# Substitutions in a nanobody modelled against HrcA

The target is the heat-inducible transcription repressor HrcA from Lactobacillaceae, and the binder is a 125-residue nanobody. All structures and binding effects described here are computed, not measured.

Target sequence: MLTDRQSLILATIVKDYAKNGKAVGSKTLLQDLDLGVSSATIRNEMAVLEDRGLLQKSIHLLEECLRKADIAITLIG

Starting design: EVQLVESGGGLVQPGGSLRLSCAASGFTISDYFMAWFRQAPGKEREGVSGIDIEIGRTYYADSVKGRFTISSDNAKNTVYLQMNSLRPEDTAVYYCAREDDFVWYQLKENDDTYWGKGTLVTVSS

Here is the predicted structure of the unmutated complex.
């Protein structure tokens, strides 16, 4: 079961990837979400998500959905 | 200024071992996510291994798990990649990288990545 913070981090990463085609890092998450914790804390939360396969699997599922929708993700910027 | 200098590359037979070193200057490696990437001829650069020294976490691409080990010597400001059981498909230029923001979950480079010069590893009979 994910904590509220873990769920927010996961959702933010997935939403930003869908919008921008870019990974969102721990410093960016700390700034954008104003979580009141250190970047090391955010990185530990991201590590828990990665240990459970949730980060990589969620991005892979999103990429598959976008490919099926015939939407090209631009890497220009 | 930020510099990353790789060394330890060379020619090795399949099943052999090499140890790569990345000497960093201009910053403290424990403040950043440090990683190794590689690029084989005609292929995109791909993530190999990474280390978050501050929280004590290491990461590996599936293709190298169990064979490669990333480590650091903080006093020497140096990151290492021990490569064992090498295969011909491990042939590539290996790059040390500093990432200002942690994004390992894609095994891909970030816009803000600082790169070393690279060191060539050739695995061949």
């Amino acid at each position: 079961m994910l904590t509220d913070r873990q769920s927010l981090i996961l959702a933010t990463i997935v939403k930003d990837y869908a919008k921008n085609g870019k990974a969102v890092g721990s410093k960016t998450l700390l700034q954008d979400l104003d979580l009141g914790v250190s970047s090391a804390t955010i990185r530990n939360e991201m590590a828990v998500l990665e240990d459970r396969g949730l980060l990589q699997k969620s991005i892979h599922l999103l990429e598959e959905c976008l490919r099926k929708a015939d939407i090209a993700i631009t890497l220009i910027g | 200024e930020v510099q990353l200098v790789e060394s330890g590359g060379g020619l090795v037979q399949p099943g052999g071992s090499l140890r790569l070193s990345c000497a960093a200057s201009g910053f403290t490696i424990s403040d950043y996510f440090m990683a190794w990437f590689r690029q084989a001829p005609g292929k995109e650069r791909e993530g190999v291994s990474g280390i978050d020294i501050e929280i004590g976490r290491t990461y590996y691409a599936d293709s190298v798990k169990g064979r490669f080990t990333i480590s650091s010597d903080n006093a020497k400001n140096t990151v290492y990649l021990q490569m064992n059981s090498l295969r011909p498909e491990d042939t590539a230029v290996y790059y040390c990288a500093r990432e200002d923001d942690f994004v390992w979950y894609q095994l891909k480079e970030n816009d803000d990545t600082y790169w070393g010069k690279g060191t060539l590893v050739t695995v061949s009979s």

The starting design sits on the target through two loops, with residues numbered sequentially along each chain rather than by an antibody scheme. In CDR2, D52 and E54 form salt bridges with target R43, I55 rests on target A40, R43 and N44, and R57 pairs with target D51. In CDR3, D101 and F102 hydrogen-bond to the target's S26–T28 segment, while Y105 covers a hydrophobic patch formed by target I13, A23, M46, L55 and I59. Each design is compared with the working design, the best one so far.

## Design 1: R57D/Y59R

R57D/Y59R is a predicted wash for binding. Shortening CDR2 residue 57 to aspartate removes its salt bridge with target D51, but the new R59 makes that bridge instead and hydrogen-bonds to the target's A47 backbone. Relocating the positive charge plausibly offsets the loss. The starting design remains the working design.

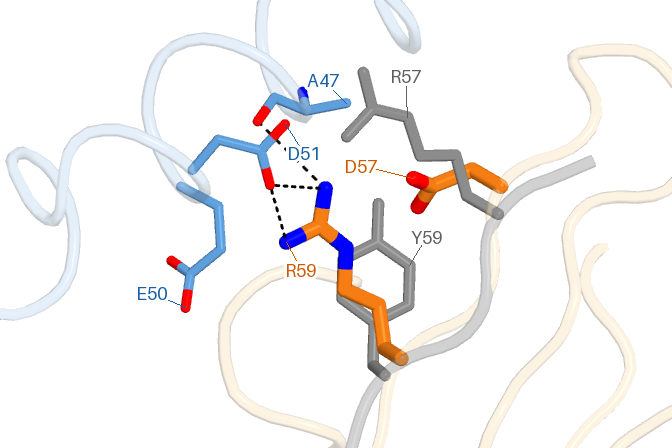
Y59R and R57D near target A47, E50 and D51, with old side chains in gray, new ones in orange and target residues in blue. In every panel, a dashed line is a polar contact in that particular model; the text follows the consensus of the predictions, so the two can differ.

## Design 2: F102L/Y105P

The F102L/Y105P variant is predicted to bind more strongly. L102 keeps the phenylalanine's contacts with target R43 and M46 and adds a hydrogen bond to target S26. P105 gives up most of the tyrosine's patch and lies on target Y17 and A23, while binder V103 gains target V24 and G25. Proline may stiffen CDR3 in a useful shape, although neither substitution is tested alone. This becomes the working design.

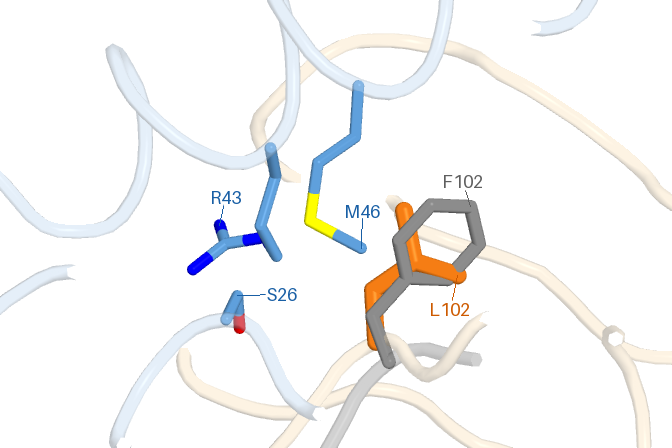
F102L with target S26, R43 and M46.

## Design 3: R57N/L102T

The binder receives R57N/L102T, and the predicted outcome is a decline in binding. No reliable pose emerges. Asparagine cannot form a salt bridge with target D51, and threonine offers less nonpolar surface to target M46, so either could contribute.

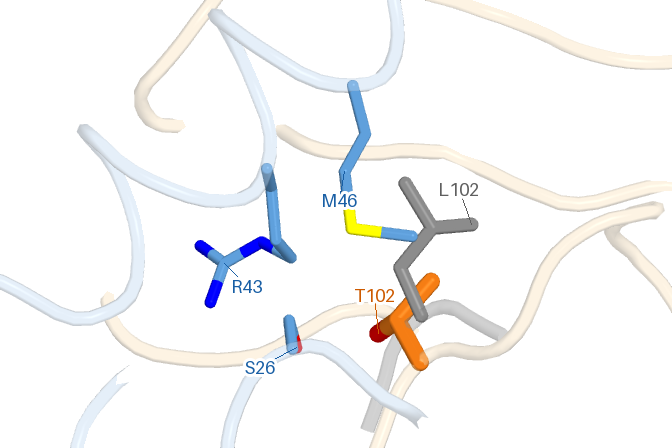
L102T with target S26, R43 and M46.

## Design 4: R57T/W104M

With R57T/W104M, the binder is expected to grip more loosely than the working design. T57 loses the bridge to target D51. In CDR3, W104 spans target I13, Y17, L55, Q56 and I59 and hydrogen-bonds to target E50. Methionine keeps the backbone bond to target V24 but loses Y17, Q56, I59 and the E50 bond, suggesting that a flexible chain replaces the broad indole ring poorly.

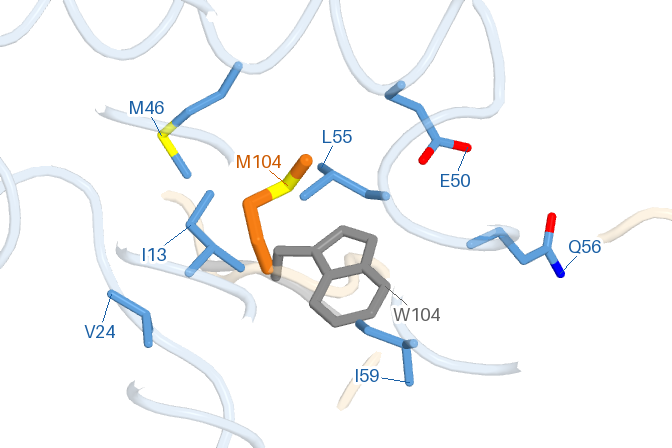
W104M with target I13, V24, M46, E50, L55, Q56 and I59.

## Design 5: D52T/I55M

The D52T/I55M variant is predicted to lose much of its affinity, and its placement is uncertain. Both CDR2 positions contact target R43 in the working design. Threonine removes a countercharge to that arginine, and methionine may fit the neighbouring helix surface less snugly than isoleucine.

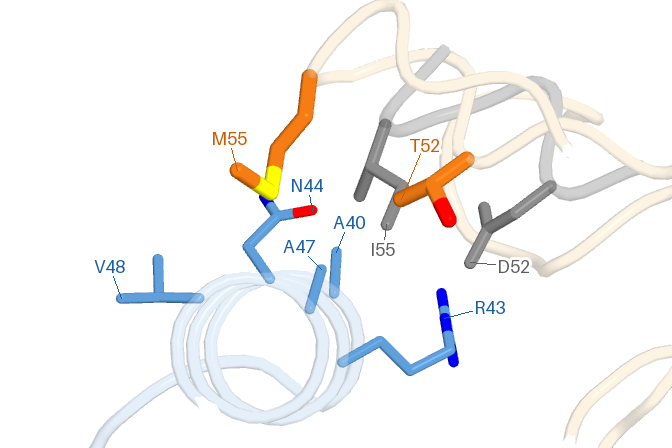
I55M and D52T with target A40, R43, N44, A47 and V48.

## Design 6: D101V/W104S

Introducing D101V/W104S sharply decreases predicted affinity. The model settles on no clear complex. Valine has no side-chain group to hydrogen-bond with target S26 and K27, and serine is far too small to cover the tryptophan's patch, so two CDR3 anchors are probably weakened together.

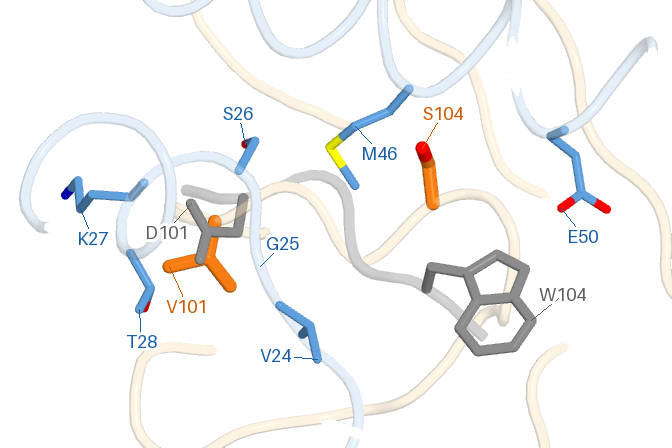
W104S and D101V, laid onto the earlier pose, with target V24–T28, M46 and E50.

## Design 7: D52Y/Y59I/W104Y

D52Y/Y59I/W104Y is predicted to be a severe impairment. Y52 cannot form a salt bridge with target R43, and Y104 has a smaller ring with a differently placed hydrogen-bond donor. Binder residue 59 only grazes target A47 beforehand. Without a dependable pose, their effects cannot be separated.

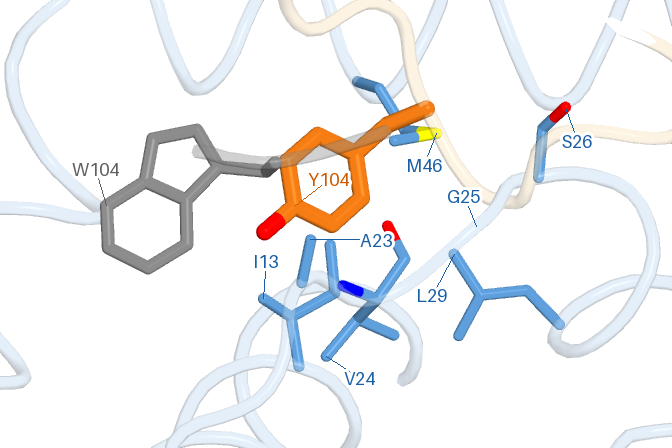
W104Y, laid onto the earlier pose, with target I13, A23–S26, L29 and M46.

## Design 8: D101S/L102K/P105R

The D101S/L102K/P105R variant is expected to bind far less strongly, and no convincing pose is found. CDR3 loses an acid and gains two basic residues near a surface that already carries target K27 and R43. Charge repulsion and lost nonpolar packing are both plausible causes.

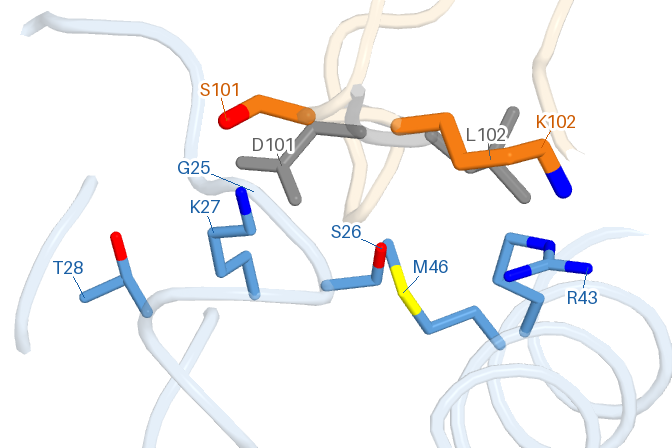
D101S and L102K, laid onto the earlier pose, with target G25–T28, R43 and M46.

## Design 9: L102Y/P105G

When L102Y/P105G is made, the computed outcome is a decline in binding. Y102 retains the leucine's contacts, and both new residues hydrogen-bond to target E50. However, G105 no longer rests on target Y17 and A23, and binder E54 loses its bridge to target R43. The extra hydrogen bonds apparently do not repay these losses and the added flexibility of glycine.

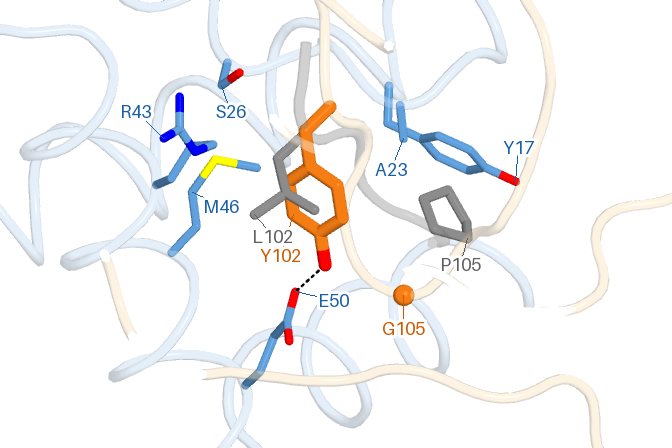
L102Y and P105G with target Y17, A23, S26, R43, M46 and E50.

## Design 10: P105V/Q106N

Once P105V/Q106N is made, the modelled grip is looser than that of the working design. V105 lies on target M46, E50 and L55 instead of Y17 and A23, and N106 leaves target E50. Binder V103 and W104 lose their hold on target V24, suggesting that CDR3 has shifted out of register.

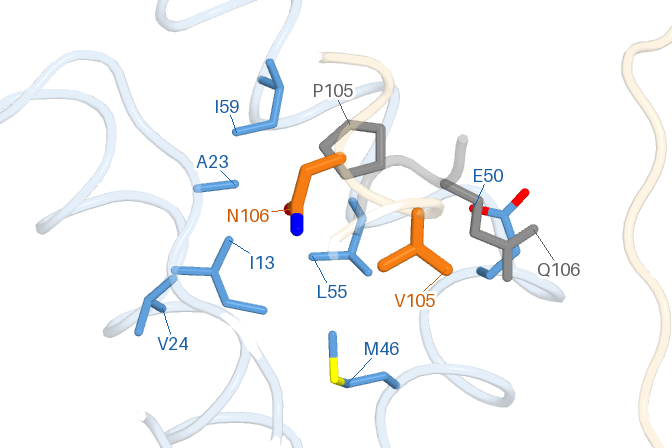
P105V and Q106N, with the old binder laid onto the new pose, near target I13, A23, V24, M46, E50, L55 and I59.

## Design 11: D52M/R57L

The D52M/R57L variant is expected to lose affinity. M52 contacts target R43, N44 and A47, and L57 contacts target A47, V48 and D51. Yet all the CDR2 salt bridges disappear, including that of E54. Nonpolar packing seems a poor exchange for charge pairing on this helix.

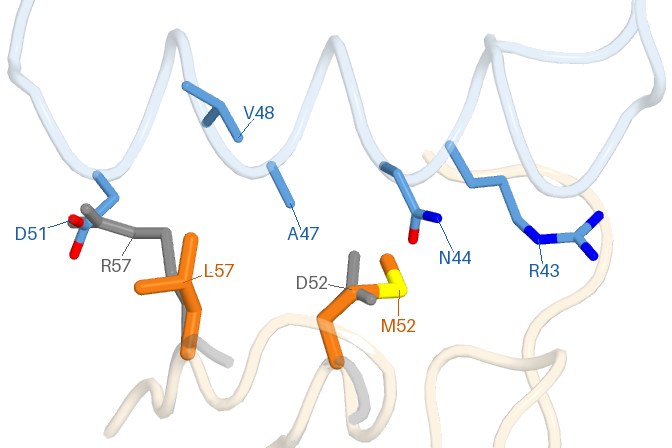
R57L and D52M, with the old binder laid onto the new pose, near target R43, N44, A47, V48 and D51.

## Design 12: R57G/D101T

Introducing R57G/D101T greatly decreases computed affinity and leaves the pose unresolved. Glycine removes the side chain that pairs with target D51. Threonine is polar, but its short, branched side chain may not reproduce the aspartate's bonds to target S26 and K27.

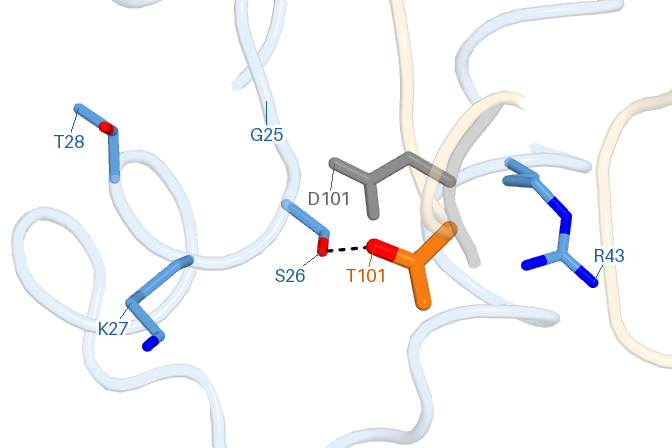
D101T with target G25–T28 and R43.

## Design 13: L102Y/P105Y

L102Y/P105Y is a predicted impairment to binding. Y102 still contacts target R43 and M46 but lacks the leucine's additional bond to S26. The restored Y105 touches target A23 and I59 rather than Y17, and binder V103 loses target V24 and G25. As in design 9, this pair of positions appears better served by leucine and proline.

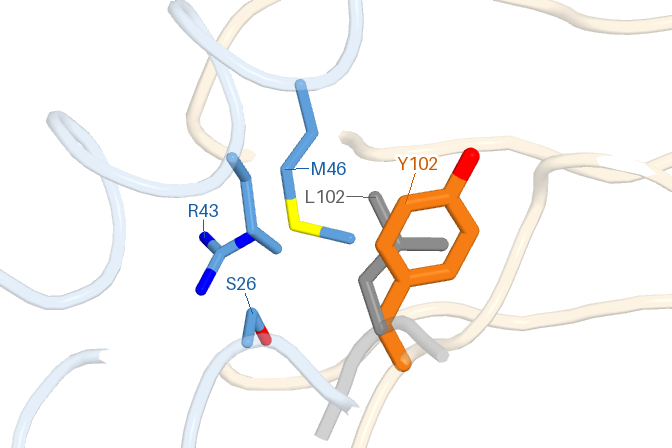
L102Y with target S26, R43 and M46.

## Design 14: I55M/R57E/V103S

The I55M/R57E/V103S variant is predicted to bind much less strongly, with no trustworthy pose. E57 puts a negative charge near target D51, without the compensating arginine of design 1. S103 reduces the nonpolar surface facing target A23–G25, and M55 changes the shape presented to target R43 and N44. Any of these may contribute.

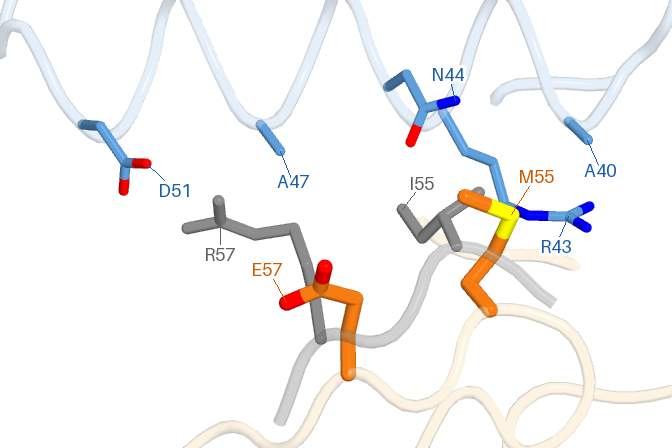
I55M and R57E with target A40, R43, N44, A47 and D51.

## Design 15: Y59F/P105T

The binder receives Y59F/P105T, and the predicted outcome is a steep decline. No pose is well supported. F59 removes only a hydroxyl at the edge of the interface, whereas T105 removes the proline ring lying on target Y17 and A23. The latter seems the likelier cause, but it is not isolated.

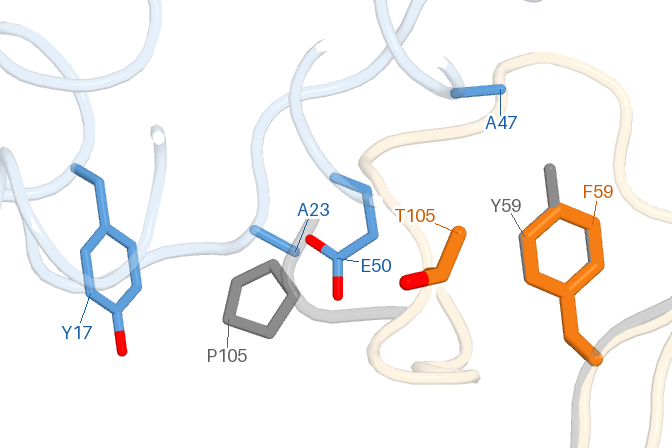
P105T and Y59F, laid onto the earlier pose, with target Y17, A23, A47 and E50.

## Design 16: I55V/K108E

With I55V/K108E, the binder is predicted to grip more tightly than the working design. The smaller V55 keeps target R43 and N44 but loses A40, and CDR3 residue 108 loses its contact with target A23. Binder D101 gains hydrogen bonds to target T28, while E54 loses its bridge to target R43. These mixed changes do not clearly explain the gain. This becomes the working design.

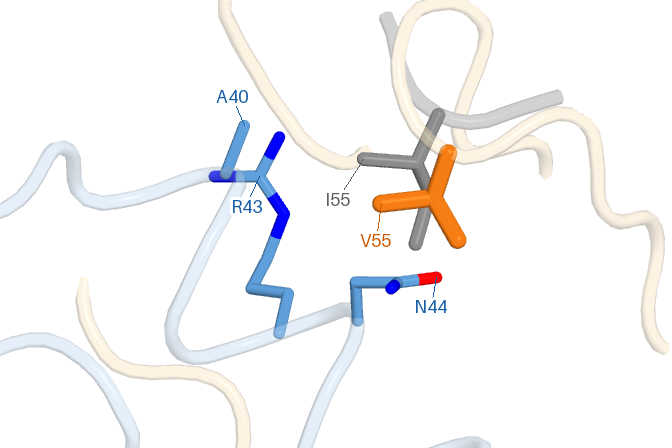
I55V with target A40, R43 and N44.

## Design 17: D100N/D101G/W104L

The D100N/D101G/W104L variant is expected to lose a great deal of affinity, and its binding mode is undefined. N100 removes a charge near target K27, G101 removes the side chain bonded to target S26–T28, and L104 can neither match the indole's area nor hydrogen-bond to target E50. As in design 6, two anchors are probably compromised.

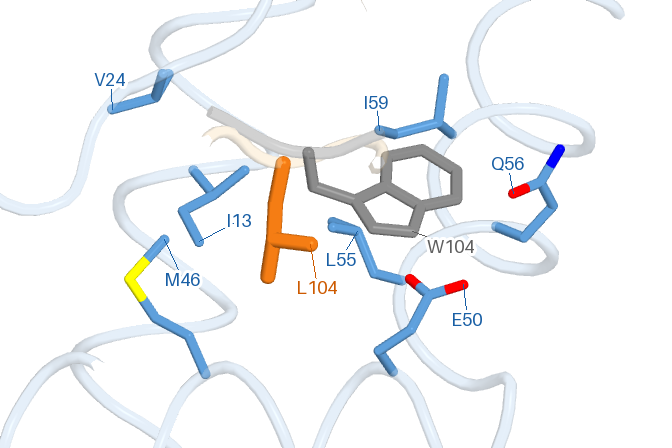
W104L with target I13, V24, M46, E50, L55, Q56 and I59.

## Design 18: D101Q/T113I

Introducing D101Q/T113I increases predicted affinity. Q101 keeps the hydrogen bonds to the target's S26 and K27 backbone, though not those to T28, so a negative charge appears unnecessary here. Binder E54 regains its bridge to target R43, and L102 gains contact with target M46. CDR3 residue 113 has no lasting target contact before or after, so any contribution from it is probably indirect. This becomes the working design.

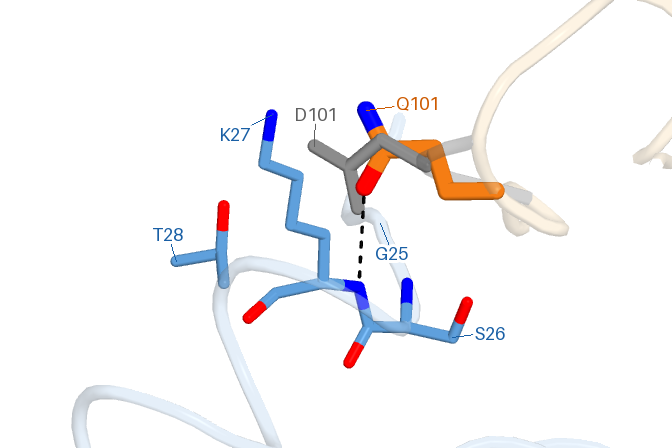
D101Q with target G25–T28.

## Design 19: V55I/Q106N/N110S

V55I/Q106N/N110S is a predicted improvement in binding. The restored I55 contacts target A40, R43 and N44, as the valine does in the working design. N106 draws back from target E50, and CDR3 residue 110 stays clear of the target. The contacts offer no evident explanation. All three substitutions are carried forward.

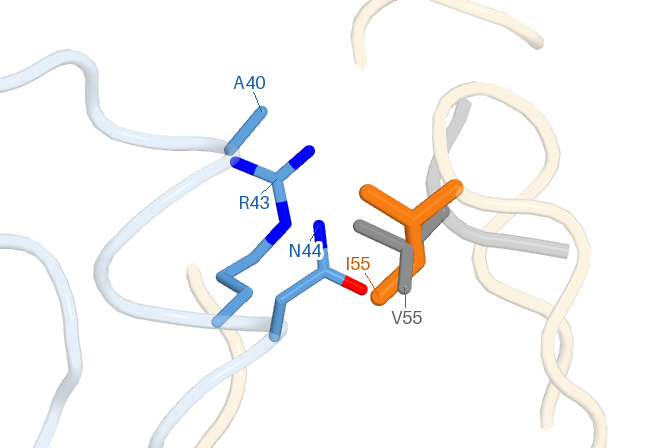
V55I with target A40, R43 and N44.

## The final design and what the target wants

Design 19 is the best overall. It differs from the start by D101Q/F102L/Y105P/Q106N/K108E/N110S/T113I and is predicted to bind far better, with a confidently modelled interface.

Final design: EVQLVESGGGLVQPGGSLRLSCAASGFTISDYFMAWFRQAPGKEREGVSGIDIEIGRTYYADSVKGRFTISSDNAKNTVYLQMNSLRPEDTAVYYCAREDQLVWPNLEESDDIYWGKGTLVTVSS

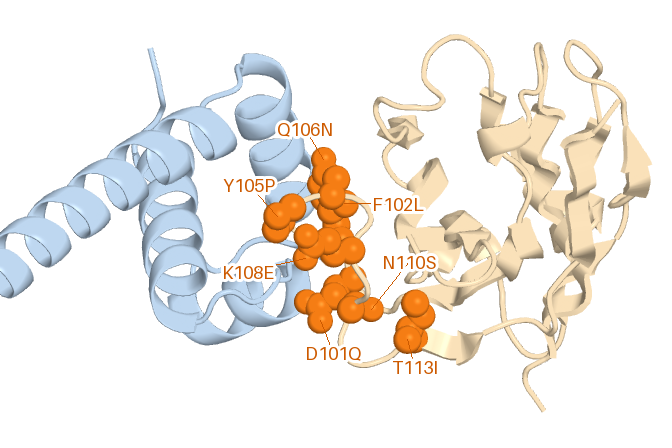
The final complex, with the target in pale blue, the binder in pale orange and side chains that differ from the start as orange spheres.

In CDR2, the predictions favor complementary charges: acids at 52 and 54 facing target R43, and an arginine facing target D51, supplied from 57 or possibly 59. Position 55 suits a branched aliphatic residue, isoleucine or valine.

In CDR3, they favor aspartate or glutamine at 101, able to hydrogen-bond with the target's S26–K27 backbone. L102 and V103 provide compact nonpolar packing, against target R43 and M46 and against target A23–G25 respectively. W104 covers the patch of target I13, Y17, L55 and I59 while bonding to target V24 and E50, and P105 rests on target Y17 and A23.

The predictions disfavor removing the CDR2 salt bridges without replacement, shrinking W104, exchanging P105, or placing small or nonpolar residues at 101. Because every design combines substitutions, these preferences for individual positions remain inferences.